Fitting a helical minibinder to phosphoribosyl-AMP cyclohydrolase

An alanine-rich helix gives a binder little to hold: its side chains are only methyl groups, with no charge and no means of forming hydrogen bonds. That is the problem at this site on phosphoribosyl-AMP cyclohydrolase, where such a helix lies beside aromatic strand residues and polar loops. Here we follow variants of a 90-residue minibinder against it. All effects on binding are estimated from modeled structures, and none has been tested experimentally.

The target sequence: MAFDPATLRYDDRGLIPAIAQDHASGAVLMLAWMNAAAVAATLASGQVTYWSRSRQAFWVKGETSGHRQRLVEMRLDCDRDCLLLLVEQTGPACHTNRQSCFYTALRDGAEAEILAPLA

The starting binder: SAARLREKQFKDYVLLLRMIESFFLEAEREDDNEEVYRLYRVLDQILGLFEKFVRGGPEPNEEYDRKLREFKREIEEYRRIGEERRRRSQ

Here is the predicted structure of the unmutated complex.
Amino acid sequence: MAFDPATLRYDDRGLIPAIAQDHASGAVLMLAWMNAAAVAATLASGQVTYWSRSRQAFWVKGETSGHRQRLVEMRLDCDRDCLLLLVEQTGPACHTNRQSCFYTALRDGAEAEILAPLA
Amino acid sequence: SAARLREKQFKDYVLLLRMIESFFLEAEREDDNEEVYRLYRVLDQILGLFEKFVRGGPEPNEEYDRKLREFKREIEEYRRIGEERRRRSQ
Repeated sequence: MAFDPATLRYDDRGLIPAIAQDHASGAVLMLAWMNAAAVAATLASGQVTYWSRSRQAFWVKGETSGHRQRLVEMRLDCDRDCLLLLVEQTGPACHTNRQSCFYTALRDGAEAEILAPLA
Repeated sequence: SAARLREKQFKDYVLLLRMIESFFLEAEREDDNEEVYRLYRVLDQILGLFEKFVRGGPEPNEEYDRKLREFKREIEEYRRIGEERRRRSQ
């Protein structure tokens, strides 16, 4: 049965959160947002496309930097209100040049950076 | 509301199609024939999902139908351009 992006549960701004995970290592890379059209674009092109809330614009991941996320599989959660994107990540996923955007740990009441920028 | 969400989704599809058309035109200007054909195929797939969106509404919508027809005509022309350029490049 063909999937229709309209069947997902978007929030009142028409957005659904999407978690990107490296399909090989299992590393959680980032969380960003998609509207229905971004979900459609991702499925059609195989290149992950997000919606930037601050810019109010589509964002094809890695289009400029080359740090693309090729979609391996898109999964929806049990409530259909969150997506898991299994991706093949080229280069660092984070704009800070780190493997993951989750590079700061909260430990013993303090912040600790646990991932350095890649060379 | 459902009506407000649906109108936002419509505008988002239109914005997306226009963005990818701009990439198509840029690839055309750069004589990147493989990219021209690839982008036509992406546009065609998104057009199919847009059509499902338009036809899947609770009732017919003249504005949405008109926009769908406009994109169908434009993307058919992109098909001809992409196929012709692909033939010339092999």

On the binder's first helix, Leu15, Leu16 and Met19 gather around the target's Phe58, while Asp12 hydrogen bonds to the target's Asn35. The second helix lies against the target's Ala40, Ala41, Ala44 and Ser45. Each design is made from, and compared with, the best one so far, which we call the baseline.

Assuming the binder acquires Leu16Phe/Gln45Phe, the complex is predicted to be less stable. In the baseline, Leu16 nestles against the target's Ala37, Ala41 and Phe58, and Gln45, on the second helix, rests on its Ala44. The variant cannot be placed reliably on the target. The rings may be too bulky for this close approach, though neither mutation can be blamed alone.

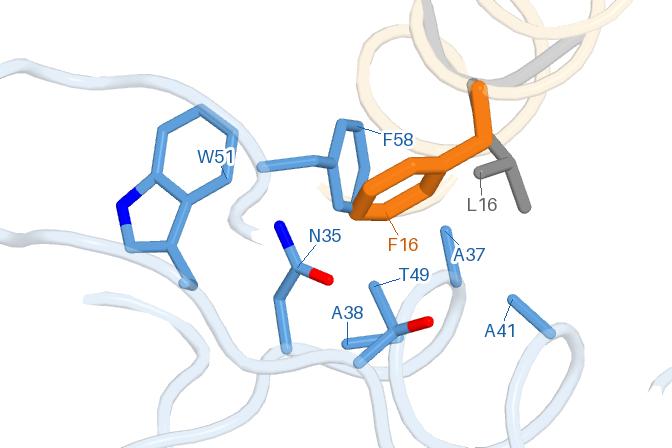
Leu16Phe overlaid on the baseline pose, with the old side chain in gray, the new one in orange and target residues, including Ala37, Ala41 and Phe58, in blue. Throughout, dashed lines are the polar contacts of just the one model drawn; only those that persist from model to model count as bonds in the text.

In silico, Phe23Lys should lower affinity for the target. Phe23, on the binder's first helix, has no consistent partner on the target, and the lysine variant has no clear binding mode. The contacts do not explain this loss.

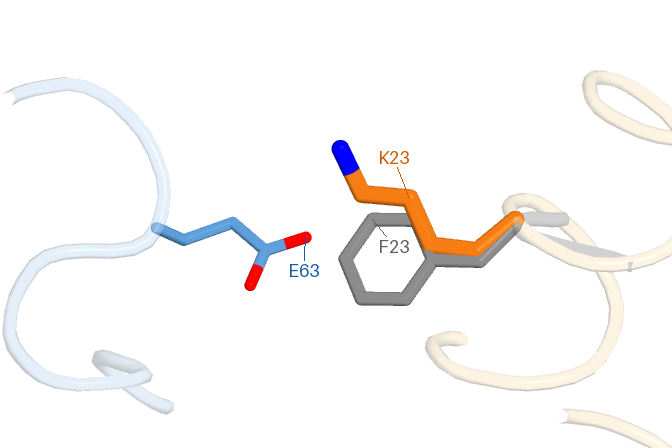
Phe23Lys overlaid on the baseline pose, near target Glu63.

The Asp12Met/Leu15Val variant is expected to leave this binder less able to bind. Its position on the target is uncertain, but chemistry suggests two costs. Methionine cannot reproduce Asp12's hydrogen bond to target Asn35, and valine, shorter and less at home in a helix, may fall short of Leu15's target partners, Trp51 and Phe58.

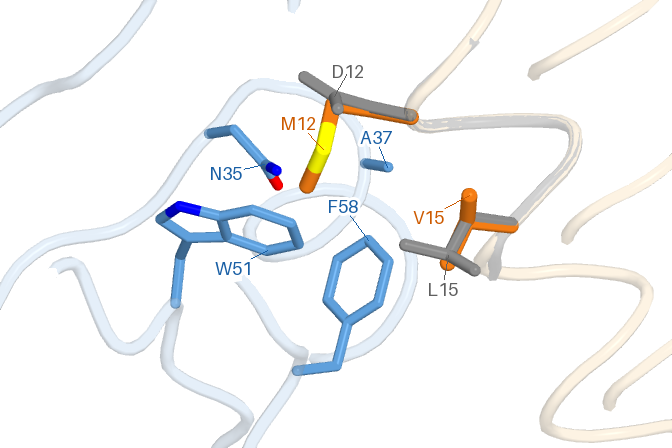
Asp12Met/Leu15Val overlaid on the baseline pose, with target Asn35, Trp51 and Phe58.

Leu5Asn/Leu15Arg makes predicted binding weaker. Leu5, early in the binder's first helix, only grazes the target's Asp11 and Gly14, while Leu15 covers the aromatic pair. No convincing complex emerges. Burying a charge where leucine sat is a plausible cost, although the asparagine may also contribute.

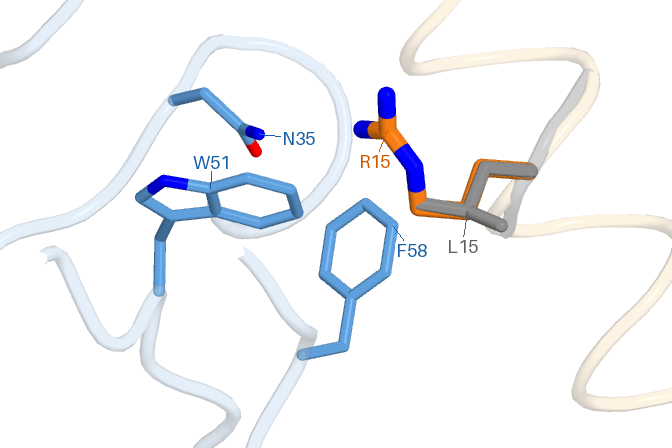
Leu15Arg overlaid on the baseline pose, beside target Asn35, Trp51 and Phe58.

For the Leu49Phe variant, the computed affinity improves greatly. Leucine at this second-helix position reaches only the target's Ala40. Phenylalanine keeps that contact and adds the target's Met1, Pro5 and Leu43, so the broad ring seems to cover a nonpolar patch that leucine leaves mostly unused. This design becomes the baseline.

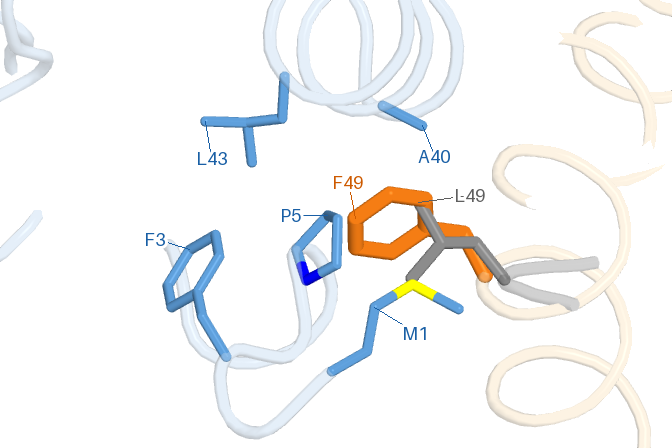
Leu49Phe among target Met1, Pro5, Ala40 and Leu43.

With Val36Met/Gln45Ile, predicted affinity falls far below the baseline. Both positions are on the second helix, where Val36 has no lasting target contact and Gln45 now hydrogen bonds to the backbone of target Ala44 as well as resting on it. The variant finds no dependable placement. Isoleucine's side chain cannot make that bond, which may matter, but its effect is not separated from the methionine's.

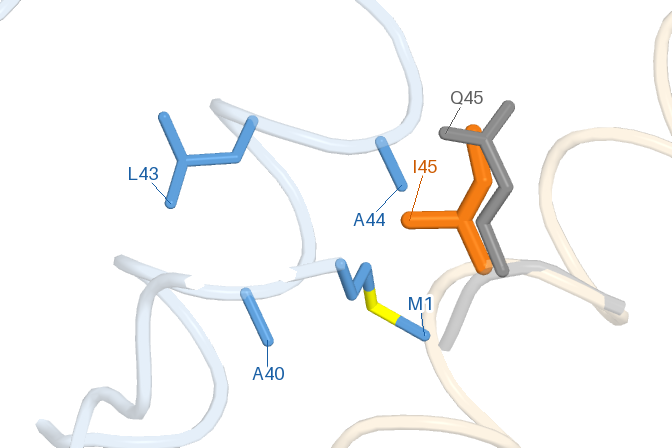
Gln45Ile overlaid on the baseline pose, near target Leu43 and Ala44.

If the binder takes on Gln9Leu, the modeled complex is less stable. Gln9, on the first helix, brushes the target's Tyr10 and Ala36. Leucine settles onto Ala36, and the binder's Leu5 gains packing against target Arg13. The added contacts leave the decline unexplained.

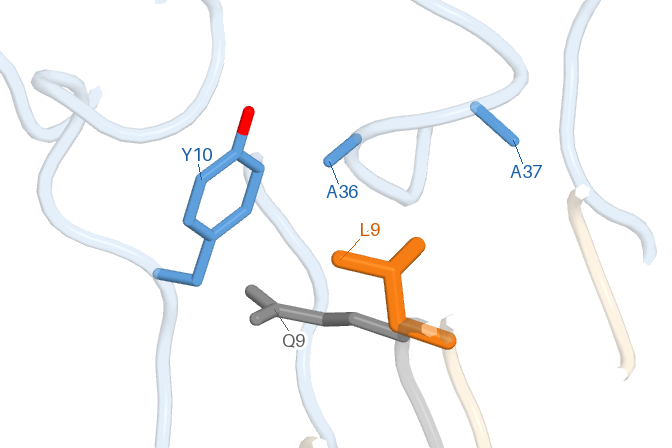
Gln9Leu beside target Tyr10, Ala36 and Ala37.

In silico, Arg85Met should lower affinity sharply. This position is on the binder's third helix, and neither side chain holds a contact with the target. An effect on the binder's own fold is possible, but the interface offers no explanation.

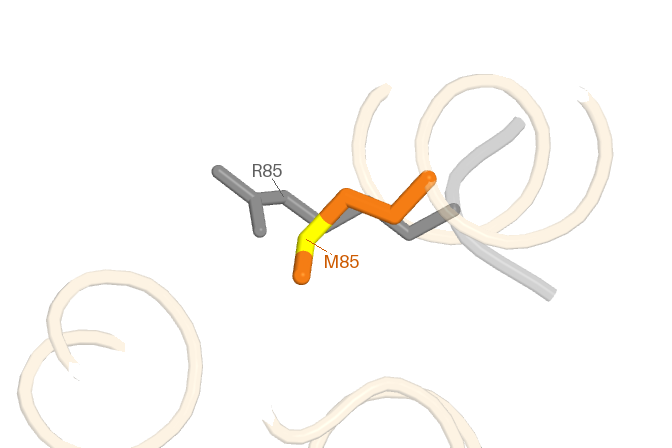
Arg85Met, with no target residue close enough to draw.

The Leu5Thr variant is predicted to be much less able to bind the target. Leucine skims the target's loop residues Asp11, Arg13 and Gly14, whereas threonine keeps no regular contact. That seems a small loss for so large an effect, and threonine's weaker preference for helices may add to it.

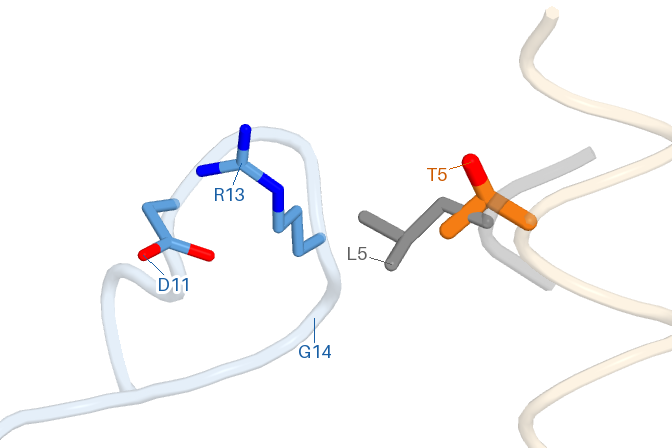
Leu5Thr near target Asp11, Arg13 and Gly14.

Tyr13Pro makes computed binding far weaker. The binder's Tyr13 lays its ring over the target's Ala36 and Ala37, and the proline variant has no well-defined place on the target. Proline removes that cover and lacks the backbone NH that a helix needs, so it probably distorts the first helix in the middle of the interface.

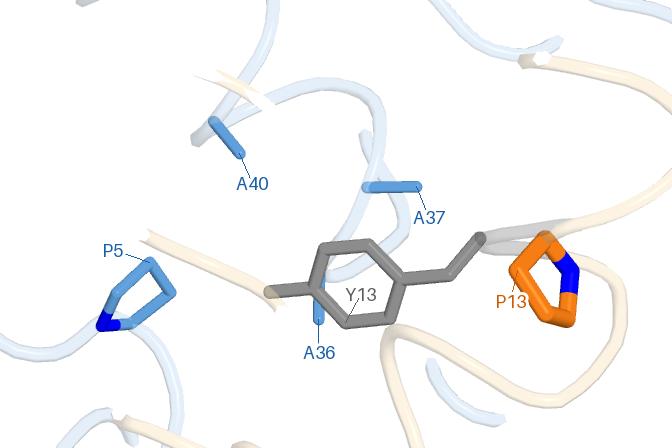
Tyr13Pro overlaid on the baseline pose, with target Ala36, Ala37 and Ala40.

For Leu5Phe, the predicted affinity declines. The ring presses on the target's Tyr10 and Gly14, where leucine makes only glancing contact with the loop. Closer contact does not account for a worse result, but leucine fares better here than either a smaller polar residue or a larger aromatic one.

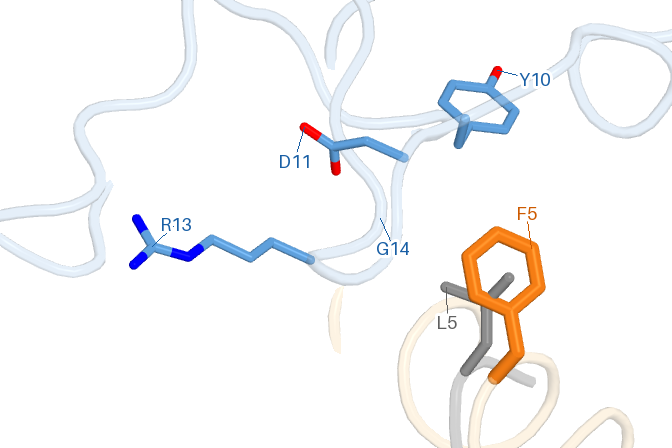
Leu5Phe with target Tyr10, Asp11, Arg13 and Gly14.

With Ile20Tyr, modeled affinity improves over the baseline. Isoleucine at this first-helix position does not engage the target, while the longer tyrosine just reaches its Ser45. Meanwhile the binder's Ile46 loses its packing on target Ala41. A ring with a polar tip may suit the rim of the site, though so light a touch hardly explains the gain. Tyr20 joins Phe49 in the baseline.

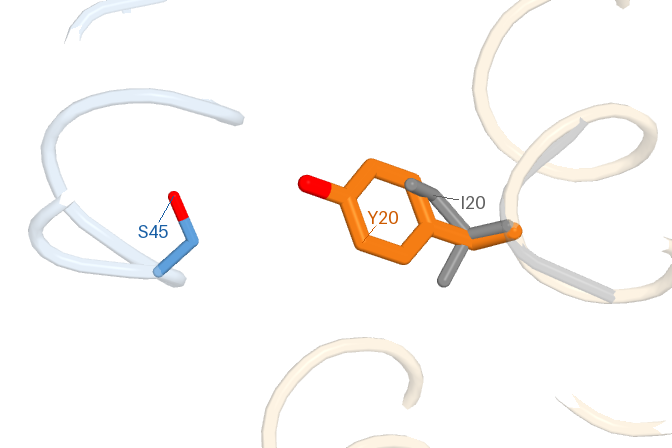
Ile20Tyr near target Ser45.

Assuming the binder acquires Leu16Tyr, the complex is expected to be less stable. The binder sits differently, with tyrosine against the target's Pro5, Ala40 and Leu43 in place of leucine's partners Ala37, Ala41 and Phe58. The original niche is probably too tight for a ring, which would also fit the earlier design containing Leu16Phe.

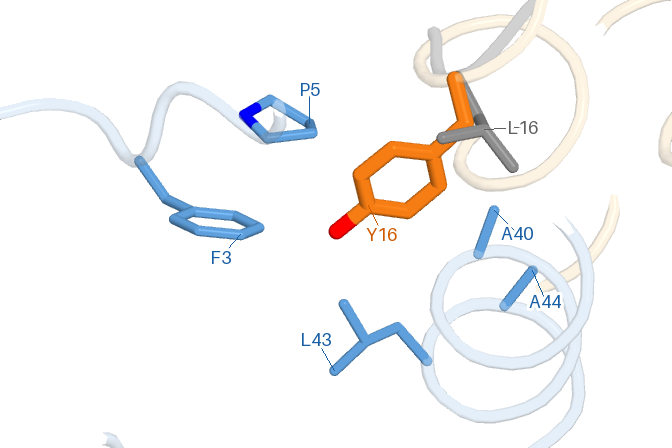
Leu16Tyr with the old binder overlaid on the new pose, near target Pro5, Ala40 and Leu43.

In silico, Gln45Tyr should leave affinity about where it is. Tyrosine stays on the target's Ala44 and reaches its Met1 but gives up the backbone hydrogen bond, and the binder's Tyr13 loses contact with target Ala40. Gains and losses appear to cancel, and the baseline keeps glutamine.

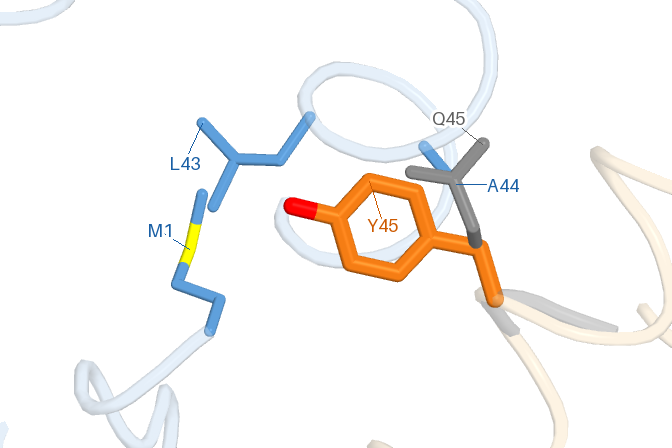
Gln45Tyr beside target Met1, Leu43 and Ala44.

The Lys8Glu variant is predicted to bind about as well as the baseline. Lys8, on the first helix, lies against target Arg13, and glutamate loses that contact without forming the salt bridge its charge might suggest. The position seems to contribute little, and the mutation is not carried forward.

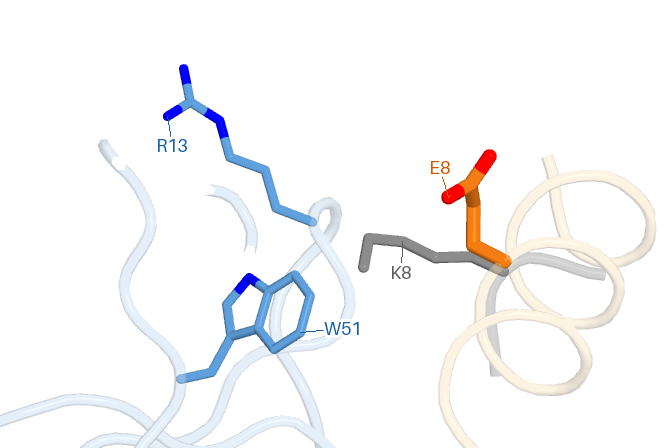
Lys8Glu with target Arg13 and Trp51.

Leu16Asp makes modeled binding much weaker. Leucine's neighbors on the target, Ala37, Ala41 and Phe58, are all nonpolar, and the variant yields no trustworthy bound structure. Aspartate would presumably have to shed its water there with no opposite charge to compensate, while filling less of the space.

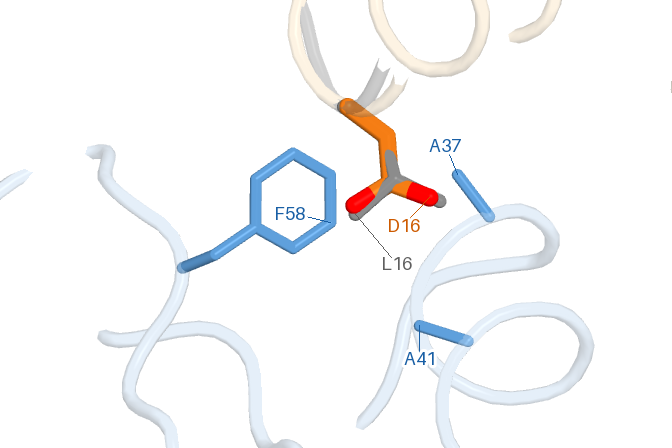
Leu16Asp overlaid on the baseline pose, among target Ala37, Ala41 and Phe58.

For the Phe23Lys/Gln45Arg variant, the predicted affinity improves. Phe23 only grazes the target's Glu63, whereas lysine forms a salt bridge with it. Arg45 preserves glutamine's packing and backbone hydrogen bond at target Ala44. Elsewhere, target Met1 loses its packing with the binder's Phe49 and its backbone hydrogen bond with the binder's Lys52. The salt bridge is a tempting explanation, but Phe23Lys alone fares worse in the starting design, so any benefit may depend on Arg45 or on the mutations adopted in between. Both changes are kept.

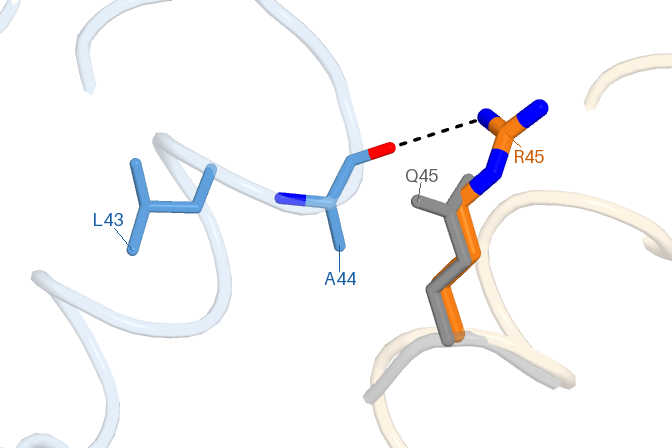
Gln45Arg beside target Leu43 and Ala44.

The best design overall is therefore Ile20Tyr/Phe23Lys/Gln45Arg/Leu49Phe. It has a confidently modeled interface and is predicted to bind far better than the start.

Its sequence: SAARLREKQFKDYVLLLRMYESKFLEAEREDDNEEVYRLYRVLDRILGFFEKFVRGGPEPNEEYDRKLREFKREIEEYRRIGEERRRRSQ

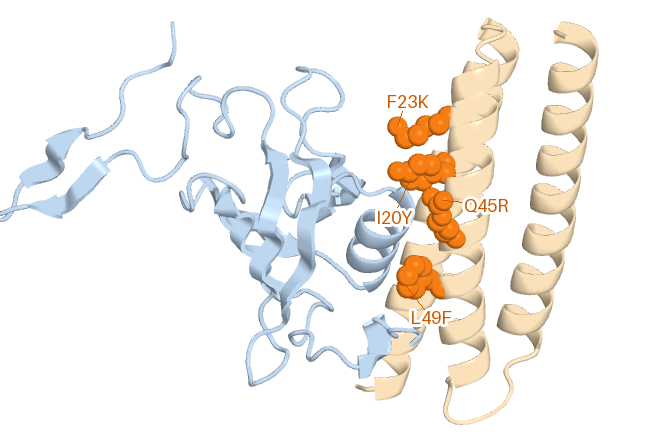
The final complex, with the target in pale blue, the binder in pale orange and the side chains that differ from the start as orange spheres.

The predictions favor a nonpolar center with side chains sized to each part of the site. On the binder's first helix, that means Leu16 against the target's Ala37, Ala41 and Phe58, supported by Leu15 and Met19 on the aromatic patch and Tyr13 over the alanines. On the second helix, the clearest single gain comes from an aromatic ring at position 49, spanning the target's Pro5, Ala40 and Leu43.

Around that center, the favored design has polar groups with definite partners: Asp12 with target Asn35, Arg45 with the backbone of target Ala44 and, in this combination, Lys23 with target Glu63. At the binder's rim, the models prefer tyrosine at 20, leucine at 5 and glutamine at 9. They argue against a ring or a negative charge at 16, proline within the first helix, and assuming that a residue away from the interface, such as the binder's Arg85, is free to change.